The target is a plasmid pRiA4b Orf3-like domain-containing protein from Chitinophaga, and the binder is a helical minibinder of 87 residues.

Target sequence: MIYQFLITLKESDPLVWRRIAVPADYTLYKLHMAIQGAFGWENSHLFQFSQTGFMDKICYGYPGDDIDPEVTTIDARKTKVSRIFKKEGQTYCYIYDFGDGWDHQIIFEKTLAGDLNAPYCIDGKGACPPEDVGGLSGYYQMVKILNKKSHPGKAQYIQWLGLVDGEKWNAELCSIRETNKRLLLLAK

Starting binder sequence: GFEEFKAKALELIEALKTNVPAAVEIAKDLIRHTKSHLPEIKNEEELHELLEEIYEEIMNIEETEETKEYKMILRRYFKELRHVLNQ

Folding the sequences together gives this model.
């Protein structure tokens, strides 16, 4: 059994999304790692899944010494995706990096027959914002600076991102092939 | 490095006392700075004292209809900051 999800970075312009397939026996933690791979992120920040968003008082993530007594964090490593996603069309929320606030809508699109050894990216659109760029506002600032002929901050972005001199940022660029290279690293 | 971290942490501590909405933005900047300068910050002897003071000022925010969401956000930002520092 395979679950198909549409994962959309909320409020992004141009819209950034990835459609992925995962084994139906995944935990929410493994789904989190699949989303990290799909968006090209480094799993270096906290994450959570929740019904309606960041302010929910029940969520799935890393439990532990929580300094917020009003929030219940259930262990994503011990929660199967099949416990959350019961019906095709069901939506959920995923946020990565509580500071930069990468907020996503998850749509559970369908169940498929078959087996997967790794997550698989079926389709996508838009370039994923780089890790630690400062949320959507920081991302838009980066794109604006990189696409100028000259700006004092441009060289620092070029070096940070590993771009070649004079390279501009293509906000529409989505390579399914490169996405799936990252996802193959999650194979068992 | 650490001197810039310390300056931002002290700015955050002051905002937590006087301007809670501004503290939200300062905390986001602190998290980002911490991650990009982690080797220079992680082992500094003053780090623990600064984190304790930030924690105490967040918990000391008077809960009103205006501040309760900000206080919840700031507690989660502090959890994020600790997570980054443990990387």
């Amino acid at each position: 059994m395979i679950y198909q999800f549409l994962i959309t970075l909320k409020e992004s312009d141009p819209l950034v999304w990835r459609r992925i397939a995962v084994p139906a026996d995944y935990t929410l933690y493994k789904l989190h790692m699949a989303i990290q791979g799909a968006f090209g992120w480094e799993n270096s920040h906290l994450f959570q899944f929740s019904q309606t968003g960041f302010m929910d008082k029940i969520c799935y993530g890393y439990p532990g010494d929580d300094i917020d007594p009003e929030v219940t964090t259930i262990d994503a490593r011990k929660t199967k995706v099949s416990r959350i996603f019961k019906k095709e069309g069901q939506t959920y929320c995923y946020i990565y990096d509580f500071g930069d606030g990468w907020d996503h809508q998850i749509i559970f699109e369908k169940t498929l027959a078959g087996d997967l050894n790794a997550p698989y990216c079926i389709d996508g659109k838009g370039a994923c914002p780089p890790e630690d760029v400062g949320g959507l506002s920081g991302y838009y600032q980066m794109v604006k600076i990189l696409n100028k002929k000259s700006h004092p901050g441009k060289a620092q972005y070029i070096q940070w991102l590993g771009l070649v001199d004079g390279e501009k940022w293509n906000a529409e660029l989505c390579s399914i092939r490169e996405t799936n290279k990252r996802l193959l690293l999650l194979a068992k | 490095g650490f001197e810039e971290f310390k300056a931002k942490a002290l700015e955050l501590i002051e905002a937590l006392k006087t301007n809670v909405p501004a503290a939200v933005e300062i905390a986001k900047d602190l998290i980002r700075h911490t991650k990009s300068h982690l080797p220079e910050i992680k082992n500094e002897e003053e780090l623990h004292e600064l984190l304790e003071e930030i924690y105490e000022e967040i918990m000391n925010i008077e809960e009103t209809e205006e501040t309760k969401e900000y206080k919840m956000i700031l507690r989660r930002y502090f959890k994020e900051l600790r997570h980054v520092l443990n990387q």

The site consists mostly of loops. Here the target offers hydrophobic side chains (Leu46, Phe54, Met55, Ile67, Phe98), the polar His45 and Gln48, and many aspartates. The binder faces it with helices 2 and 4.

All structures and outcomes here are computed predictions, and no binding has been measured. Each round makes one or more substitutions in the best binder so far, the incumbent, and is judged against it.

## Round 1: position 35

Q: What does Lys35→Ser do in the binder's helix 2?

A: Predicted affinity increases, and the variant becomes the incumbent. Lys35 lies against the target's His45 and forms a salt bridge with its Asp132. Serine hydrogen-bonds to both, while binder Arg32 gains contact with Asp132. A short polar side chain may fit this spot better than a long charged one.

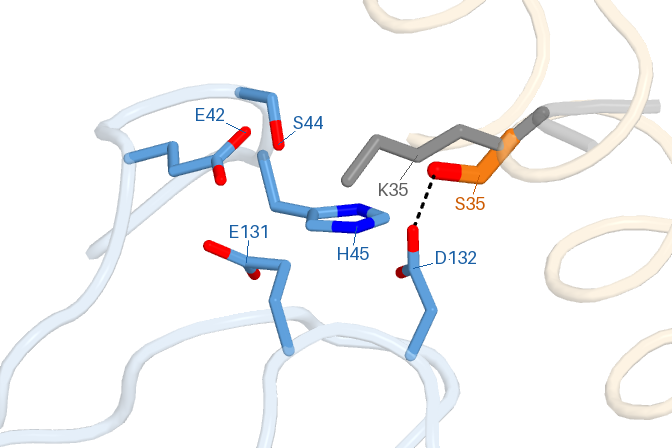
Lys35→Ser, with the old side chain in gray, the new one in orange, and target residues including His45 and Asp132 in blue. These views use one predicted model apiece and draw its polar contacts as dashes; some don't hold up in repeat predictions, and the text doesn't count them.

## Round 2: position 83

Q: How does His83→Phe fare in helix 4?

A: Predicted binding is essentially unchanged, so His83 stays. Both rings rest against the target's His45, Leu46 and Tyr62, and phenylalanine also reaches Ser44. Changes elsewhere may offset each other: binder Arg76 gains a salt bridge to target Asp68, while binder Ser35 loses its hydrogen bond to His45.

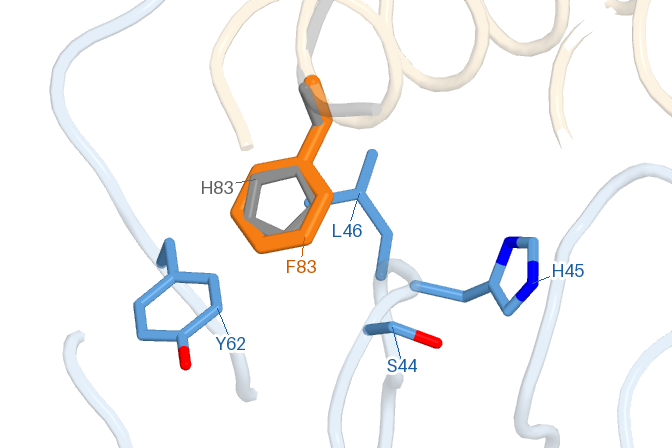
His83→Phe beside target Ser44, His45, Leu46 and Tyr62.

## Round 3: positions 36, 72 and 79

Q: What follows from combining Ser36→Asp, Met72→Phe and Lys79→His?

A: Predicted binding is greatly reduced, and the set is dropped. In the incumbent, Ser36 grazes target Asp132, Met72 meets target Met55, and Lys79 lies against target Leu46 and Ile67. The variant cannot be placed reliably. Repulsion between the new aspartate and Asp132 is plausible, but no single substitution can be blamed.

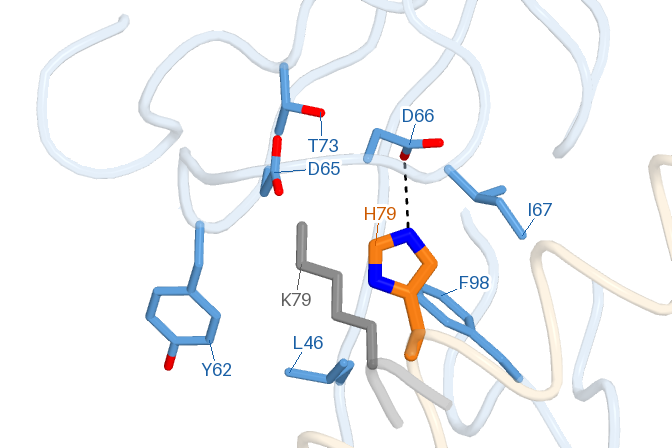
Lys79→His with target residues including Leu46, Asp66 and Ile67.

## Round 4: position 80

Q: What is the effect of Glu80→Val in helix 4?

A: Predicted affinity decreases sharply, and Glu80 is kept. The glutamate hydrogen-bonds to the target's His45 and to the backbone of its Leu46 and Phe98. Valine's short, nonpolar side chain can make none of these bonds, which probably explains why no dependable complex emerges.

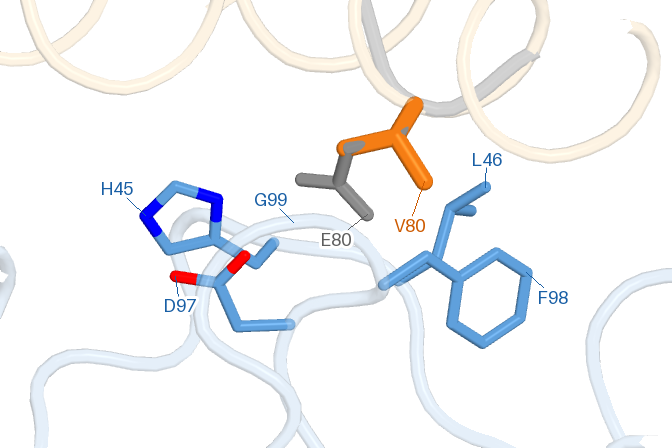
Glu80→Val laid onto the incumbent's pose, near target His45, Leu46 and Phe98.

## Round 5: position 80

Q: How does Glu80→Gln compare with the incumbent?

A: Predicted binding is reduced, so the substitution is not adopted. Glutamine keeps the hydrogen bonds to target His45, Leu46 and Phe98, and even replaces a close approach of like charges with a hydrogen bond to target Asp97. The contacts alone do not explain the loss. Perhaps a charged carboxylate accepts hydrogen bonds more strongly here than a neutral amide.

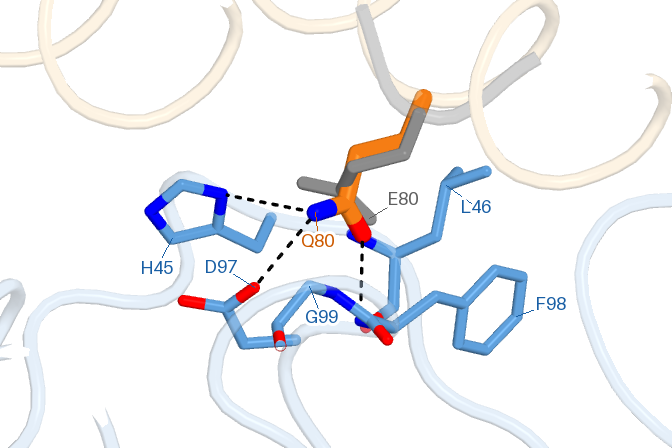
Glu80→Gln among target His45, Leu46, Asp97 and Phe98.

## Round 6: positions 28, 63 and 72

Q: What do Lys28→Met, Glu63→Val and Met72→Ile do together?

A: Predicted affinity decreases, and the incumbent stands. Binder position 28 still touches target Gly99, position 72 still meets target Met55, and loop position 63 has no lasting contact either way. Elsewhere, binder Arg32 shifts from target Asp132 to Gly99 and Asp100, and binder Ser35 loses its hydrogen bonds to the target. That rearrangement may be the cost, though its source is not isolated.

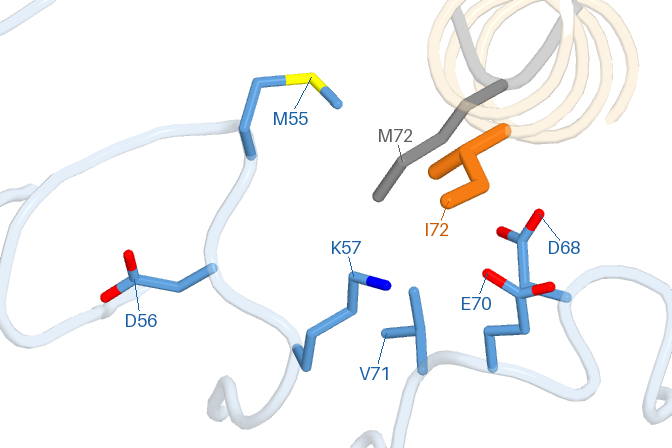
Met72→Ile with target residues including Met55, Lys57 and Val71.

## Round 7: position 80

Q: What happens with Glu80→Trp?

A: Predicted binding is much reduced, and glutamate remains. The model finds no trustworthy arrangement of the two proteins. The bulky indole presumably cannot reproduce glutamate's hydrogen bonds to target His45 and the nearby backbone, and it may crowd those loops.

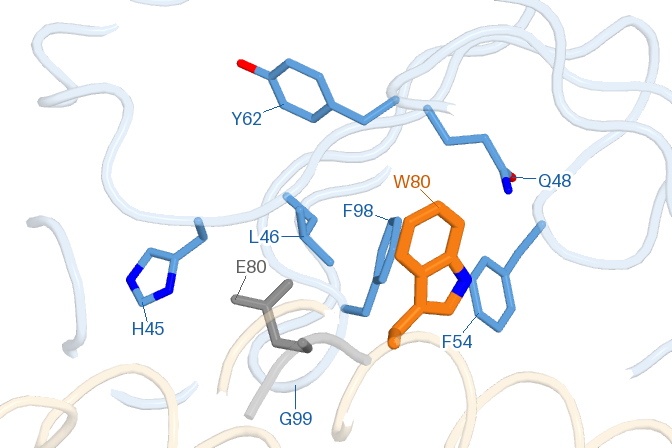
Glu80→Trp with target residues including His45, Leu46 and Phe98.

## Round 8: positions 75, 76 and 78

Q: How does the binder respond to Arg75→His, Arg76→Asn and Phe78→Ile in helix 4?

A: Predicted affinity decreases steeply, and none is kept. Position 75 loses its salt bridge to target Asp68. Position 76 loses hydrogen bonds to the target's Gln48 and the backbone of its Phe54 and Asp56, while position 78 lets go of target Ile67. Binder Ser35 loses its hydrogen bonds too. The shorter side chains may lack reach, but their effects cannot be separated.

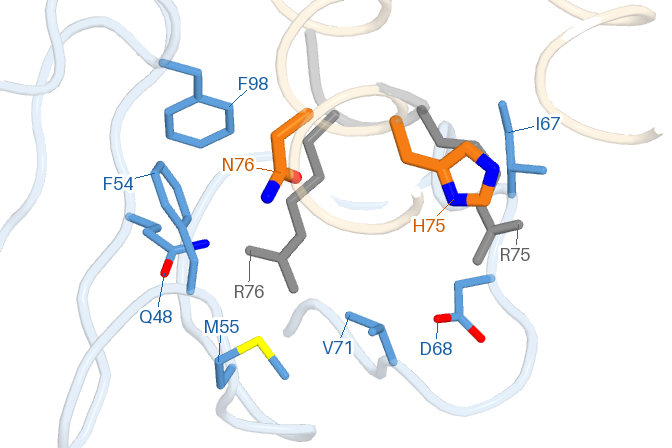
Arg76→Asn and Arg75→His near target Gln48, Phe54, Ile67 and Asp68.

## Round 9: position 72

Q: What does Met72→Phe do on its own?

A: Predicted binding is improved, making this the new incumbent. Methionine touches only target Met55, whereas the ring also reaches the target's Lys57, Glu70 and Val71. This broader packing seems to outweigh the backbone hydrogen bonds that binder Arg76 loses. The drop in round 3 therefore probably involves the accompanying substitutions.

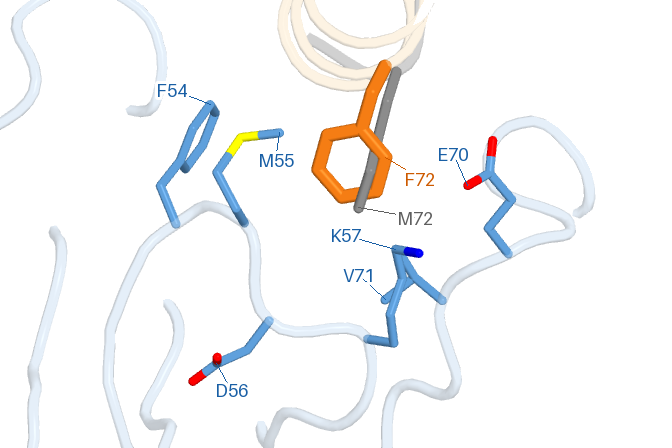
Met72→Phe beside target Met55, Lys57, Glu70 and Val71.

## Round 10: position 77

Q: What comes of Tyr77→Phe in helix 4?

A: Predicted affinity stays about level, and the incumbent is retained. Either ring sits against the target's Phe54 and Phe98, suggesting that the hydroxyl adds little. Binder Lys28 and Tyr55 lose their target contacts without evident cost.

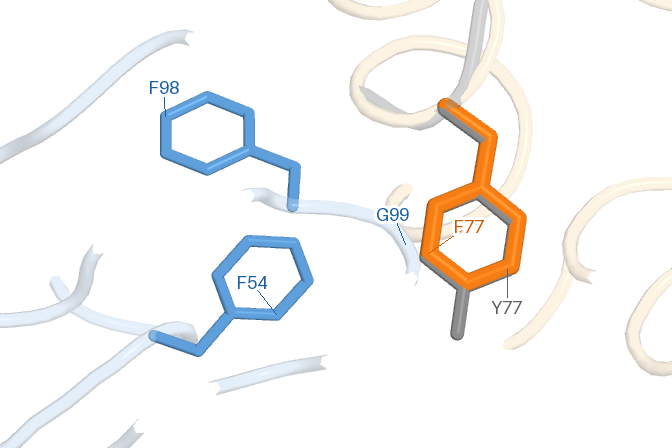
Tyr77→Phe next to target Phe54, Phe98 and Gly99.

## Round 11: position 80

Q: Where does Glu80→Tyr leave the design?

A: Predicted affinity decreases greatly, so Glu80 stays. No reliable bound structure is obtained. Tyrosine has a hydroxyl, but on a large ring it is probably ill placed to replace glutamate's bonds to target His45, Leu46 and Phe98. Taken with valine, glutamine and tryptophan, this suggests that both shape and charge matter.

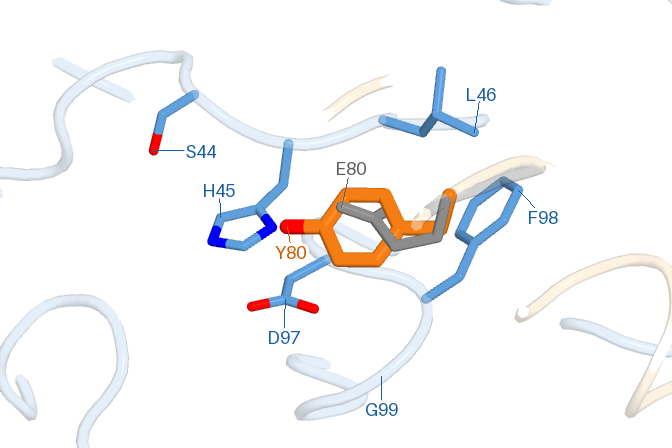
Glu80→Tyr laid onto the incumbent's pose, near target His45, Leu46 and Phe98.

## Round 12: positions 35, 82 and 87

Q: What is the joint effect of Ser35→Asn, Arg82→Asn and Gln87→Ser?

A: Predicted binding is strongly reduced, and the set is discarded. Position 35 loses its hydrogen bonds to target His45 and Asp132, position 82 its salt bridge to target Asp65, and terminal position 87 its faint contact with target Asn43 and Ser44. The whole binder also sits differently, so these losses could be either causes or consequences of the move.

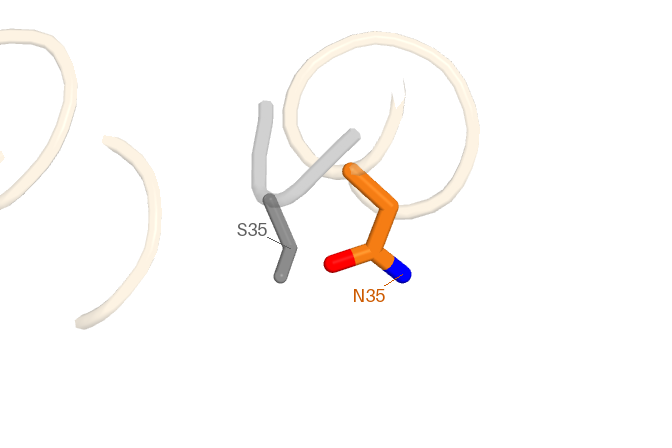
Ser35→Asn with the old binder laid onto the new pose and no target residue close enough to draw.

## Round 13: positions 36, 76 and 77

Q: How do Ser36→Leu, Arg76→Lys and Tyr77→Leu fare as a set?

A: Predicted affinity increases, and all three pass into the incumbent. Where serine only brushes target Asp132, Leu36 lies against both it and target Trp160. Lys76 keeps the hydrogen bond to target Gln48 and adds one to the backbone of target Phe54. Leu77 gives up Phe54 but holds target Phe98, and binder Lys79 gains a salt bridge to target Asp66. The added packing and polar contacts may both help, but no substitution earns the credit alone.

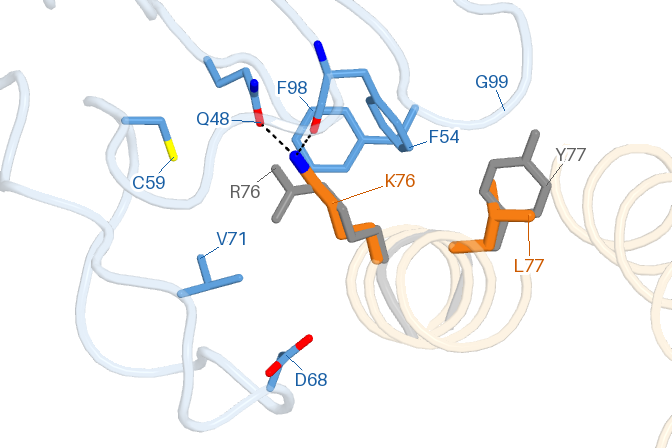
Arg76→Lys and Tyr77→Leu with target residues including Gln48, Phe54 and Phe98.

## Round 14: position 82

Q: What does Arg82→His do in helix 4?

A: Predicted binding is about unchanged, and Arg82 stays. Arginine forms a salt bridge with target Asp65 and touches target Ile67, while histidine makes no persistent contact. The bridge seems to contribute little, as is common for charge pairs exposed to water.

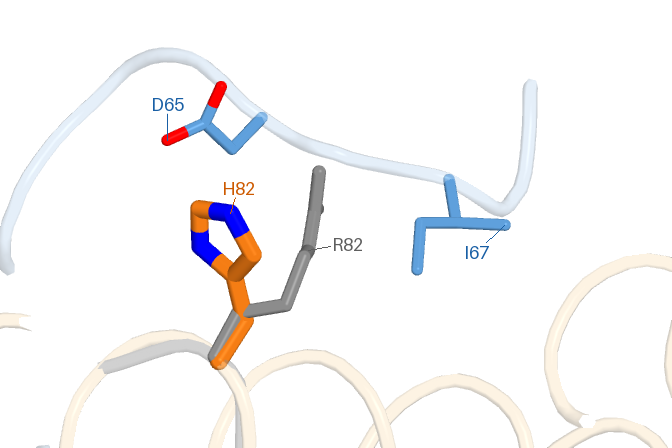
Arg82→His near target Asp65 and Ile67.

## Round 15: position 75

Q: What results from the charge reversal Arg75→Glu?

A: Predicted affinity is much the same, and the incumbent keeps arginine. Both side chains lie along the target's Ile67 and Asp68, but glutamate turns the salt bridge with Asp68 into a meeting of like charges. Charge here apparently matters less than the contacts suggest.

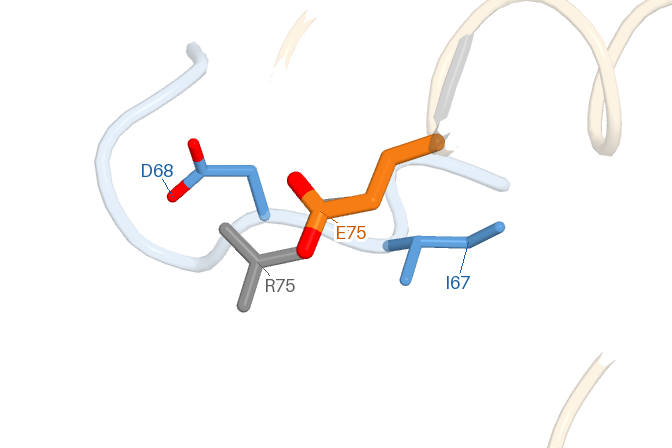
Arg75→Glu beside target Ile67 and Asp68.

## Round 16: position 78

Q: How does Phe78→Met fare?

A: Predicted binding is effectively unchanged, so Phe78 remains. Methionine preserves the contact with target Ile67, and binder Lys79 gains a hydrogen bond to the backbone of target Tyr62. A flexible hydrophobic chain appears to serve as well as a ring here.

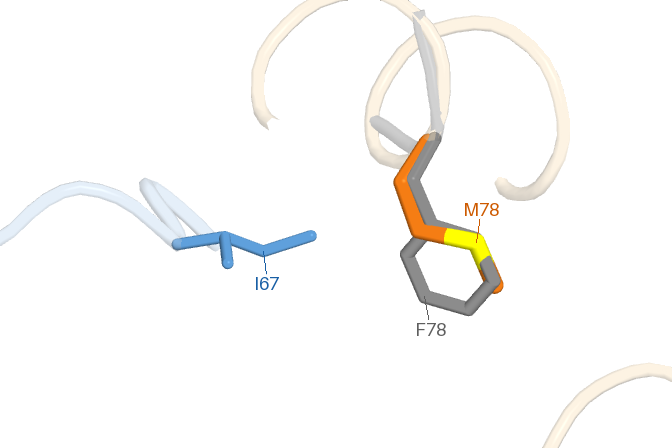
Phe78→Met next to target Ile67.

## Round 17: position 31

Q: What is the effect of Ile31→Glu in helix 2?

A: Predicted affinity decreases, and Ile31 is kept. Isoleucine only skims target Gly99. Glutamate gains a hydrogen bond to target His45 but brings its negative charge near the target's Asp97 and Asp100, and that repulsion probably outweighs the gain.

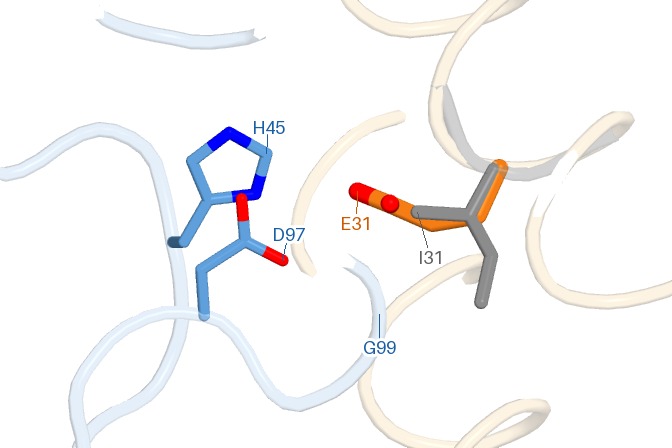
Ile31→Glu with target His45, Asp97 and Gly99.

## What the target wants

The best design is the incumbent from round 13, carrying Lys35→Ser, Ser36→Leu, Met72→Phe, Arg76→Lys and Tyr77→Leu. Its predicted binding is greatly improved over the start, and its interface is modelled with confidence.

Final binder sequence: GFEEFKAKALELIEALKTNVPAAVEIAKDLIRHTSLHLPEIKNEEELHELLEEIYEEIMNIEETEETKEYKFILRKLFKELRHVLNQ

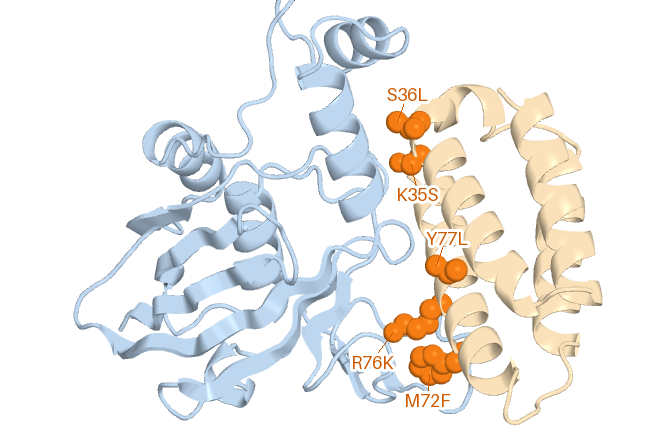
The final complex, with the target in pale blue, the binder in pale orange, and side chains that differ from the start as orange spheres.

The predictions most clearly favor glutamate at binder position 80, hydrogen-bonded to the target's His45 and the backbone of its Leu46 and Phe98. On the same helix they favor phenylalanine at 72, spread over target Met55, Lys57 and Val71. The best design also has a long, positive hydrogen-bond donor at 76 reaching target Gln48, and hydrophobic side chains at 77 and 78 against target Phe98 and Ile67, neither of which seems to need a ring.

On helix 2, the predictions favor a small polar serine at 35 beside target Asp132. Leucine at 36 reaches target Trp160, though its benefit is seen only in combination. Binder positions 75, 82 and 83 tolerate the single substitutions tried, even where a salt bridge is lost.

The predictions argue against replacing Glu80, even with glutamine, against shortening 75, 76 and 78 together, and against changing 35, 82 and 87 together in a way that loses their polar contacts. They also disfavor an acidic side chain at 31, close to the target's aspartates.